Client: A tryptophan on a loop stands out at this site, on a phosphoribosyltransferase domain-containing protein from Bacteria candidate phyla.

The target sequence is: MPNIKKIKRLMDETEIRETIVKMVDKILTIYSNDLARIVLVGVKTRGVPIAQIVSKIIKEKTDTSVPVVILDIKIYNDDLSFAADGQAITQPPDSSVDISSKILIVCDDVAWTLATNEVVHEILVAYQPAEIKFSVLVDRFEWHSANKEMCAPSFVGLKQSTTSNQIVKVCFKETYDGQTAVWLCEKEESNK

The starting nanobody is: QVQLQESGGGLVQAGGSLRLSCAGSGRTDDIDFMAWFRQAPGKEREFVSSIFLDSGFTVYRDSVKGRFTIARDNAANAVYLQMNSLKPEDTAVYYCAAFEGEIHLDYWGQGTQVTVSS

Predicted structure:
């Protein structure tokens, strides 16, 4: 891992929540008549808390429980599952969520080149969903380089301009990243 | 910090084969997966194949399934793409990429030209 220095806090916990509420409002504008067909796909690690917050806000606004499924691409072996202590589980307890013919809203913390989204898209199409849409808290929008039609996020919290030496780091207490916040960071300048 | 170098490109007739190699150097311990992308003239860069370094799981673009095989050699810090039954539509610059997923870093090679003639 390169040395990473936090430069600026882009959002605190309250601002993150407010941002996700706005993202949910956009989702509901499009899908309020289709909530029963939505499945949220949380990309591990930090997409999972985002998907959970989205589901909670949808429940608060509509009294509808939208299921959350976890995708751990690091240890994925052709089943959609969640990992516990590095062990893949093909079905979590009480999971009966079938994603075929569903509207999949993939939640992740940061979009950059969209290469990861393209990989996720190729994994998920095997389940024959009706739609795949991407939702990200932060979009490093200038760096999109993969298939934008299928892989660019439809729901974006913050569009953030970065240089090639900068990254965006999203921290959640739930994933043991320290305090919940979004940071603009700089990689150490060992390449100069 | 991670440097990637592709090799193995060239000119080949339709139906032929090529094997691309991608050698990584530098701080490779944090790389979660490596992938091949390609870009044809006038088109956006597109995903071809990936391999997850811990699990060995592979993903392929539908149009290359059964023709292309991605493999890894973790001891050599290298990834290979065996391309069989090549078609003119496979003509592109092929890029190797490596991804550190926790902080969303990706590293890219310079690309290697593959040209498939009729």
């Amino acid at each position: 891992m390169p040395n990473i220095k936090k430069i600026k806090r882009l959002m605190d916990e309250t601002e993150i929540r407010e941002t996700i509420v706005k993202m949910v409002d956009k989702i509901l504008t499009i899908y309020s008549n289709d909530l029963a067909r939505i499945v949220l796909v949380g990309v591990k690690t930090r997409g999972v808390p985002i998907a959970q917050i989205v589901s909670k806000i949808i429940k608060e606004k509509t009294d509808t429980s939208v299921p959350v499924v976890i995708l751990d691409i690091k240890i994925y072996n052709d089943d959609l599952s969640f990992a516990a202590d590095g062990q893949a589980i093909t079905q979590p307890p009480d999971s009966s969520v079938d994603i075929s013919s569903k509207i999949l809203i993939v939640c992740d913390d940061v979009a950059w080149t969209l290469a990861t989204n393209e990989v996720v898209h190729e994994i998920l199409v095997a389940y024959q969903p009706a739609e795949i849409k991407f939702s990200v808290l932060v979009d490093r929008f200038e760096w999109h380089s993969a298939n934008k039609e299928m892989c660019a996020p439809s729901f974006v919290g913050l569009k953030q301009s970065t240089t090639s030496n900068q990254i965006v780091k999203v921290c959640f207490k739930e994933t043991y990243d320290g305090q919940t916040a979004v940071w603009l960071c700089e990689k150490e300048e060992s390449n100069k | 910090q991670v440097q990637l170098q592709e090799s193995g490109g060239g000119l080949v007739q339709a139906g032929g084969s090529l094997r691309l190699s991608c050698a990584g150097s530098g701080r490779t311990d944090d790389i979660d997966f490596m992938a091949w992308f390609r870009q044809a003239p006038g088109k956006e860069r597109e995903f071809v194949s990936s391999i997850f370094l811990d699990s060995g799981f592979t993903v392929y673009r539908d149009s290359v399934k059964g023709r292309f095989t991605i493999a890894r050699d973790n001891a050599a810090n290298a990834v290979y793409l065996q391309m069989n039954s090549l078609k003119p539509e496979d003509t592109a610059v092929y890029y190797c990429a490596a991804f550190e997923g926790e902080i969303h870093l990706d590293y890219w090679g310079q690309g290697t030209q593959v040209t498939v003639s009729s």

How do they meet?

Consultant: That tryptophan, W112, lies against the binder's D106 in CDR3, while CDR2 and framework phenylalanines cover the target's I73, Y76 and V119. Numbering is sequential along each chain, not an antibody scheme. All structures and binding effects here are computed, and none is measured.

Client: Good or bad for binding: D30A?

Consultant: Neither, by prediction, so the parent sequence stays. In CDR1, D30 only grazes the target's M1, and alanine has no lasting contact. The binder's R27 also lets go of M1, at no evident cost.

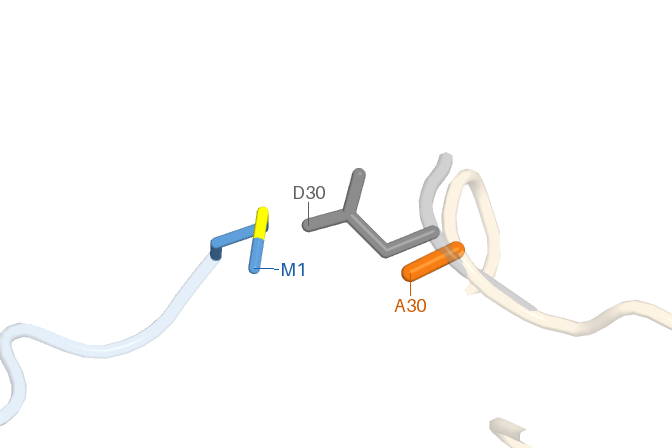
D30A near the target's M1, with the old side chain gray, the new one orange and target residues blue. Here and below, any dashes link polar atoms that lie close in one sampled model; some don't hold up in repeat predictions, and the text doesn't count them.

Client: Say whether I103L raises binding.

Consultant: It is predicted to, and this candidate becomes the parent sequence. This CDR3 residue keeps the target's I4 but leaves I167, and the binder's E102 loses its hydrogen bond to the target's T45. Those losses don't explain the gain.

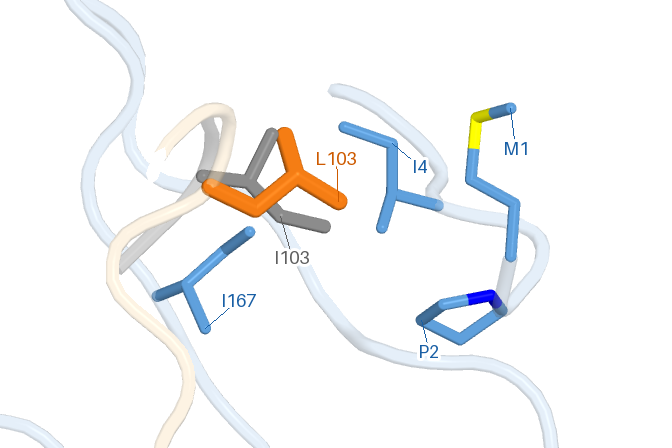
I103L among the target's M1, P2, I4 and I167.

Client: Is it correct that S55I outperforms the parent sequence?

Consultant: No, it is expected to underperform, so serine stays. In CDR2, S55 hydrogen-bonds to the backbone of the target's Y76. Isoleucine rests against I75, Y76 and N77 instead, which apparently cannot make up for the missing hydroxyl.

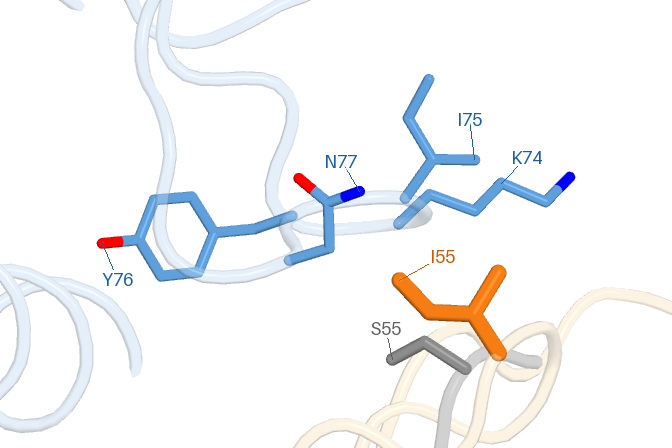
S55I beside the target's I75, Y76 and N77.

Client: Would D29F+G101R make binding worse or better?

Consultant: Better, as modelled, and both carry forward. Position 29 has no stable contact either way. In CDR3, arginine replaces an unengaged glycine, forming a salt bridge with the target's D108, hydrogen-bonding to the K44 backbone and touching T116. It probably drives the gain, though no candidate isolates it.

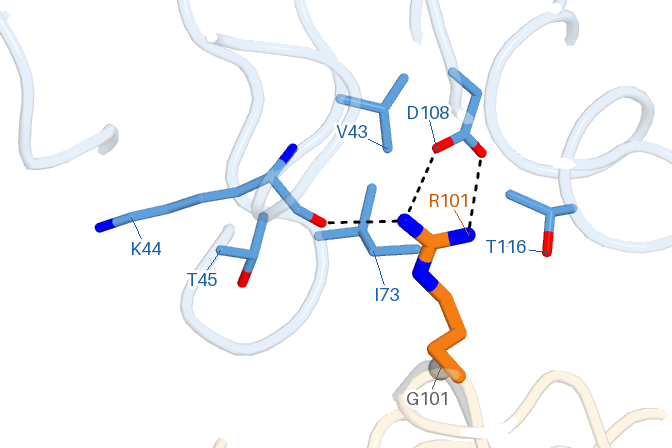
G101R with the target's K44, D108 and T116.

Client: Characterise the effect of L103I.

Consultant: Unfavourable: predicted binding suffers, and leucine stays. L103 now lies against the target's M1, I4 and K169, whereas isoleucine just brushes I167. Leucine's branching seems to fit better in this parent sequence.

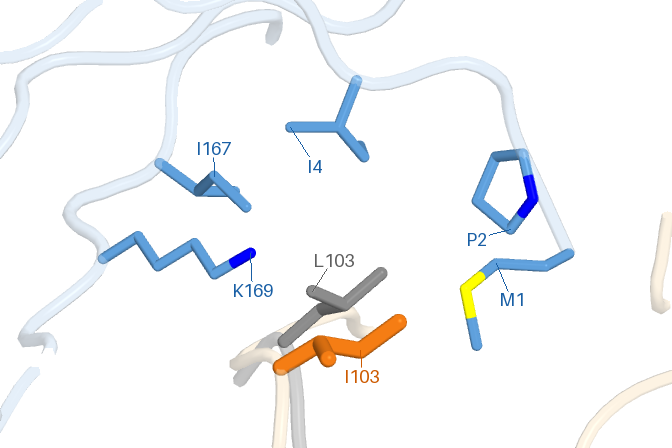
L103I with the target's M1, I4, I167 and K169.

Client: Is L53P good or bad for binding?

Consultant: Good, by a large predicted margin, and it joins the parent sequence. Neither residue steadily touches the target here. Elsewhere, the binder's D30 and E44 gain hydrogen bonds to the target's backbone at M1 and N147, while some packing is lost. Proline may hold CDR2 in a useful shape, but that is inference.

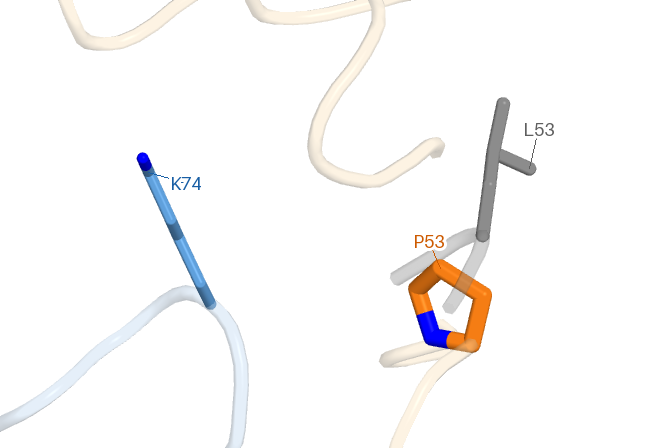
L53P near the target's K74.

Client: Does R27S+D106E raise binding?

Consultant: It doesn't; computed binding is flat, and neither is kept. Serine gives up R27's faint contacts with the target's M1 and S190. Glutamate preserves the carboxylate, the packing against the target's W112 and T113, and the hydrogen bond to T113, which may be why little changes.

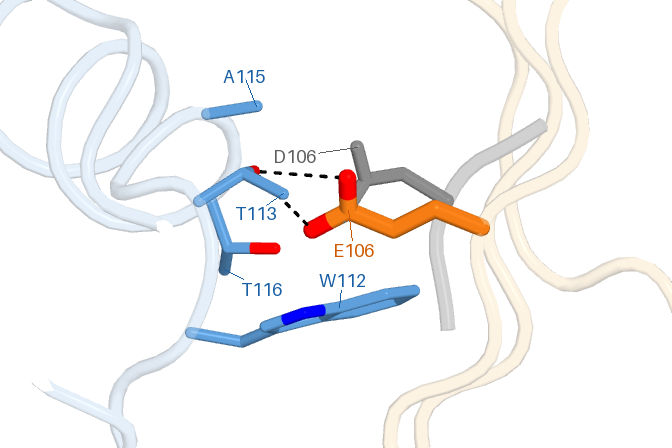
D106E beside the target's W112 and T113.

Client: Is it correct that F52E outperforms the parent sequence?

Consultant: No, its predicted binding is far worse. In CDR2, F52 covers a hydrophobic patch formed by the target's I73, Y76, V119 and I123. Glutamate touches only K74, and the binder's S55 loses its bond to the Y76 backbone. Uncovering the patch is the likely cost.

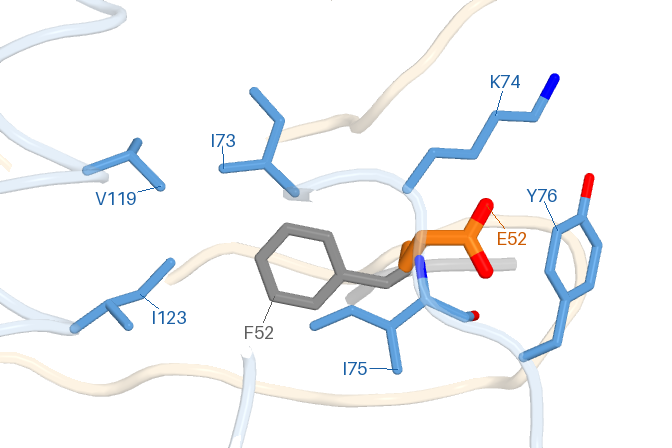
F52E with the target's I73, K74, Y76, V119 and I123.

Client: Hypothetically, would F52K be worse or better?

Consultant: Far worse in the predictions, so F52 stays. Lysine lies along the target's K74, I75 and Y76, leaving I73, V119 and I123, and the same S55 bond disappears. Both charges fare badly, suggesting that the patch needs a nonpolar partner.

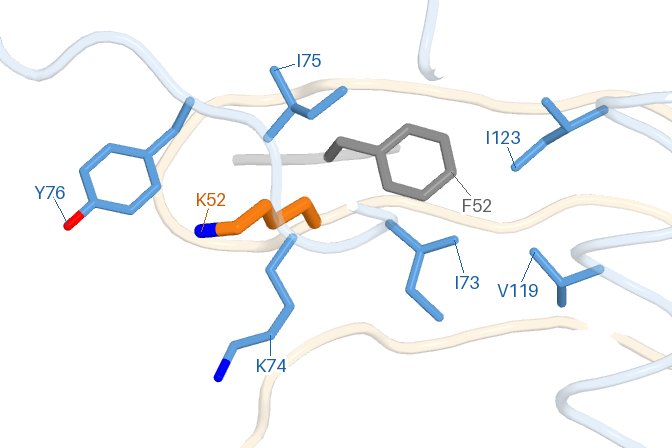
F52K with the target's I73, K74, I75 and Y76.

Client: Characterise the effect of R27K+F33T+E100L+R101I.

Consultant: Very unfavourable for predicted binding, and the set is dropped. It removes F33's ring from the target's I73 and V119, and R101's charge from the target's D108; R27 and E100 are only lightly engaged. This candidate cannot be placed reliably on the target, so its contacts are unknown, and no single replacement takes the blame.

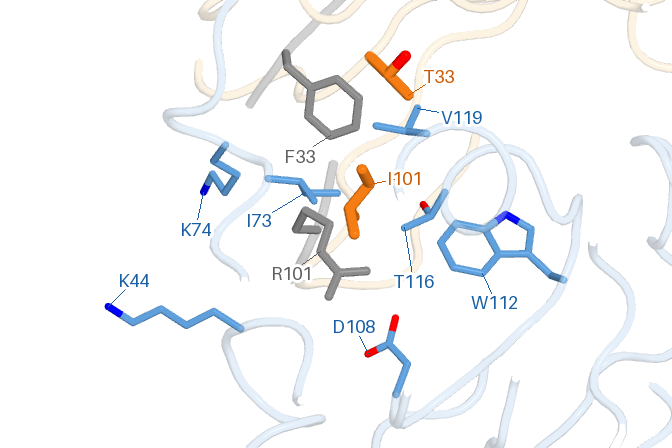
R101I and F33T with the target's K44, I73, D108 and V119.

Client: Good or bad for binding: L105F?

Consultant: Neither, as computed, so leucine remains. In CDR3, L105 touches the target's P2 and W112. Phenylalanine keeps P2 and exchanges W112 for I167 and K187, apparently an even trade.

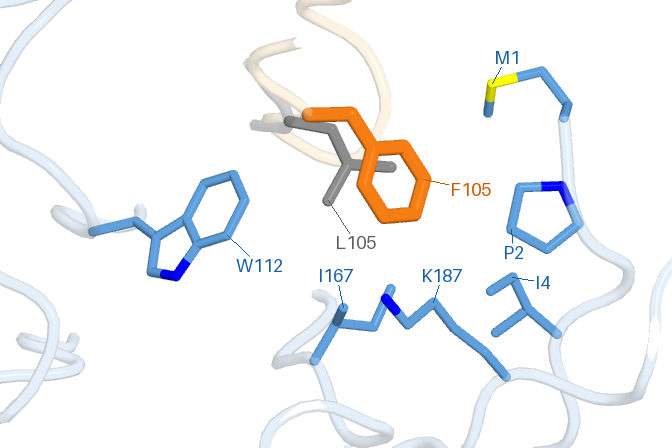
L105F among the target's P2, W112, I167 and K187.

Client: Say whether V59A raises binding.

Consultant: It doesn't; it lowers predicted binding sharply and is discarded. In CDR2, V59 leans on the target's helix at E122, which alanine no longer reaches. The binder's D62 also comes close to E122, so repulsion between the acids may compound the lost packing.

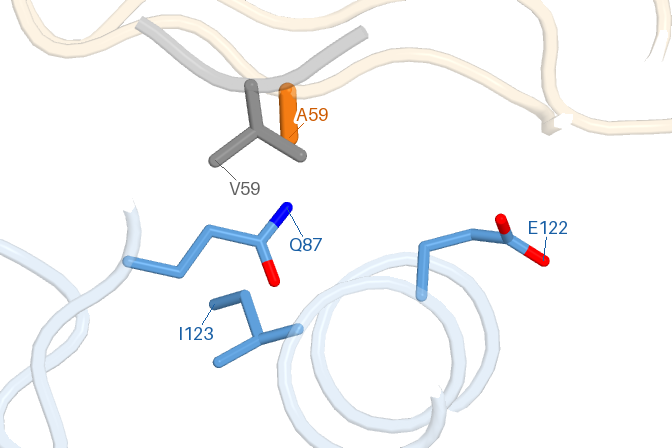
V59A beside the target's E122 and I123.

Client: Is it correct that F33W outperforms the parent sequence?

Consultant: No, it falls far behind in modelled binding, so F33 stays. This CDR1 phenylalanine spans the target's I73 and V119, while tryptophan keeps only I73. The binder's R45 also loses its salt bridge to the target's E118. The larger ring may shift how the nanobody sits.

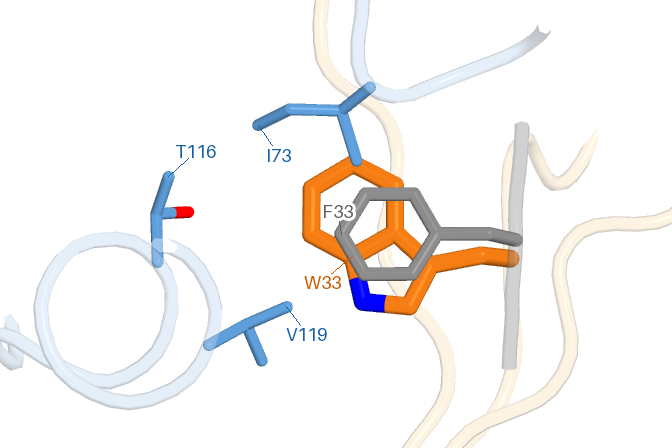
F33W with the target's I73, T116 and V119.

Client: Would S50M+V59I+L103I+L105Q make binding worse or better?

Consultant: Better, by prediction, and this becomes the parent sequence. M50 only skims the target's I73 and V119. I59 reaches the target's I123 as well as E122. I103 keeps the target's M1, P2 and I167 but loses I4. Q105 leaves P2, stays against W112 and uses its amide to hydrogen-bond with the target's K187. The binder's D54 also pairs its backbone with that of the target's K74. The credit belongs to the set, especially as L103I alone is unfavourable in an earlier background.

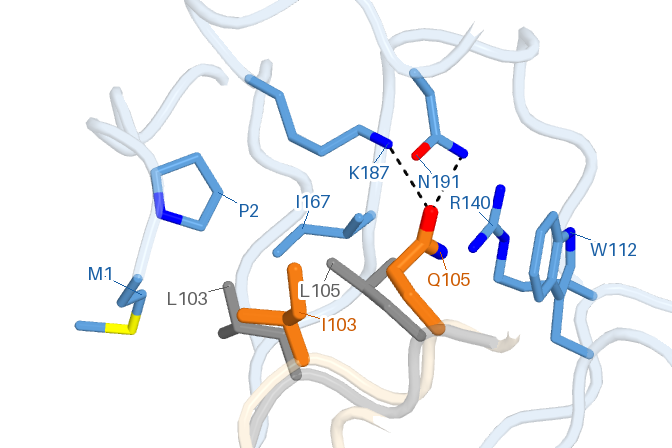
L103I and L105Q with the target's M1, P2, W112, I167 and K187.

Client: Characterise the effect of D30S+F99I+I103L+Y107R.

Consultant: Unfavourable: expected binding suffers greatly, and none is kept. S30 loses the hydrogen bond to the target's M1 backbone. F99 covers the target's A115, T116 and V119, but isoleucine reaches only A115. L103 trades the target's M1 and I167 for I4, and position 107 remains unengaged. Thinner coverage of the helix is a plausible cause, though the effects cannot be separated.

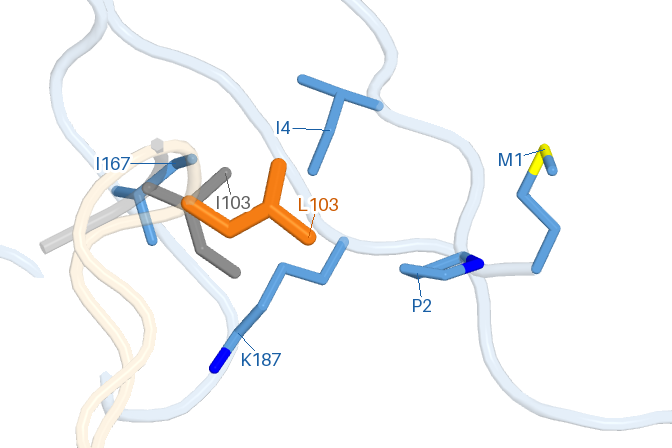
I103L with the target's M1, P2, I4 and I167.

Client: Good or bad for binding: P53R+E102A?

Consultant: Bad, with a large predicted loss, so the parent sequence stands. P53 by now touches the target's K74; arginine finds no steady partner, and the binder's D54 loses its backbone bond to K74. Alanine removes E102's salt bridge with the target's R46. Either replacement, or both, could be responsible.

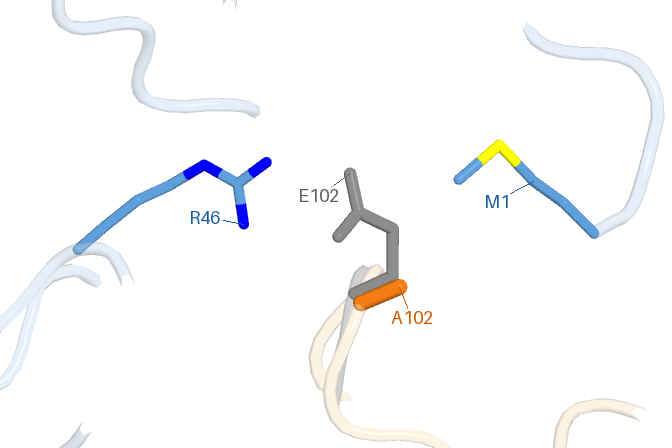
E102A near the target's M1 and R46.

Client: Which candidate is best overall?

Consultant: The one carrying D29F+S50M+L53P+V59I+G101R+L105Q, with position 103 back at isoleucine. It is predicted to bind far better than the start, with a confidently modelled interface.

Its sequence is: QVQLQESGGGLVQAGGSLRLSCAGSGRTFDIDFMAWFRQAPGKEREFVSMIFPDSGFTIYRDSVKGRFTIARDNAANAVYLQMNSLKPEDTAVYYCAAFEREIHQDYWGQGTQVTVSS

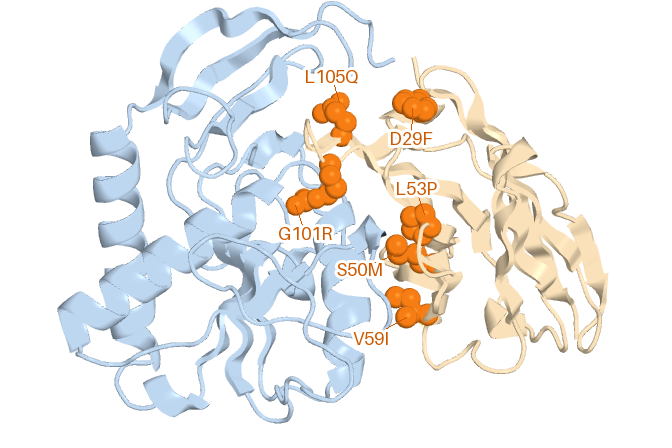
The final complex, with the target pale blue, the binder pale orange and side chains that differ from the start as orange spheres.

Client: What does this target want from a binder?

Consultant: The predictions favour phenylalanines at binder positions 33, 52 and probably 99, covering the hydrophobic surface around the target's I73 and V119. In CDR2 they favour proline at 53, serine's hydroxyl at 55, and valine or isoleucine at 59.

In CDR3, on evidence from combined replacements, they favour R101 facing the target's D108, E102 facing its R46, and either acid at 106 beside its W112 and T113. Position 103 suits leucine or isoleucine depending on the background, and 105 tolerates varied side chains.

They argue against a charge at 52, tryptophan at 33, isoleucine at 55 and alanine at 59.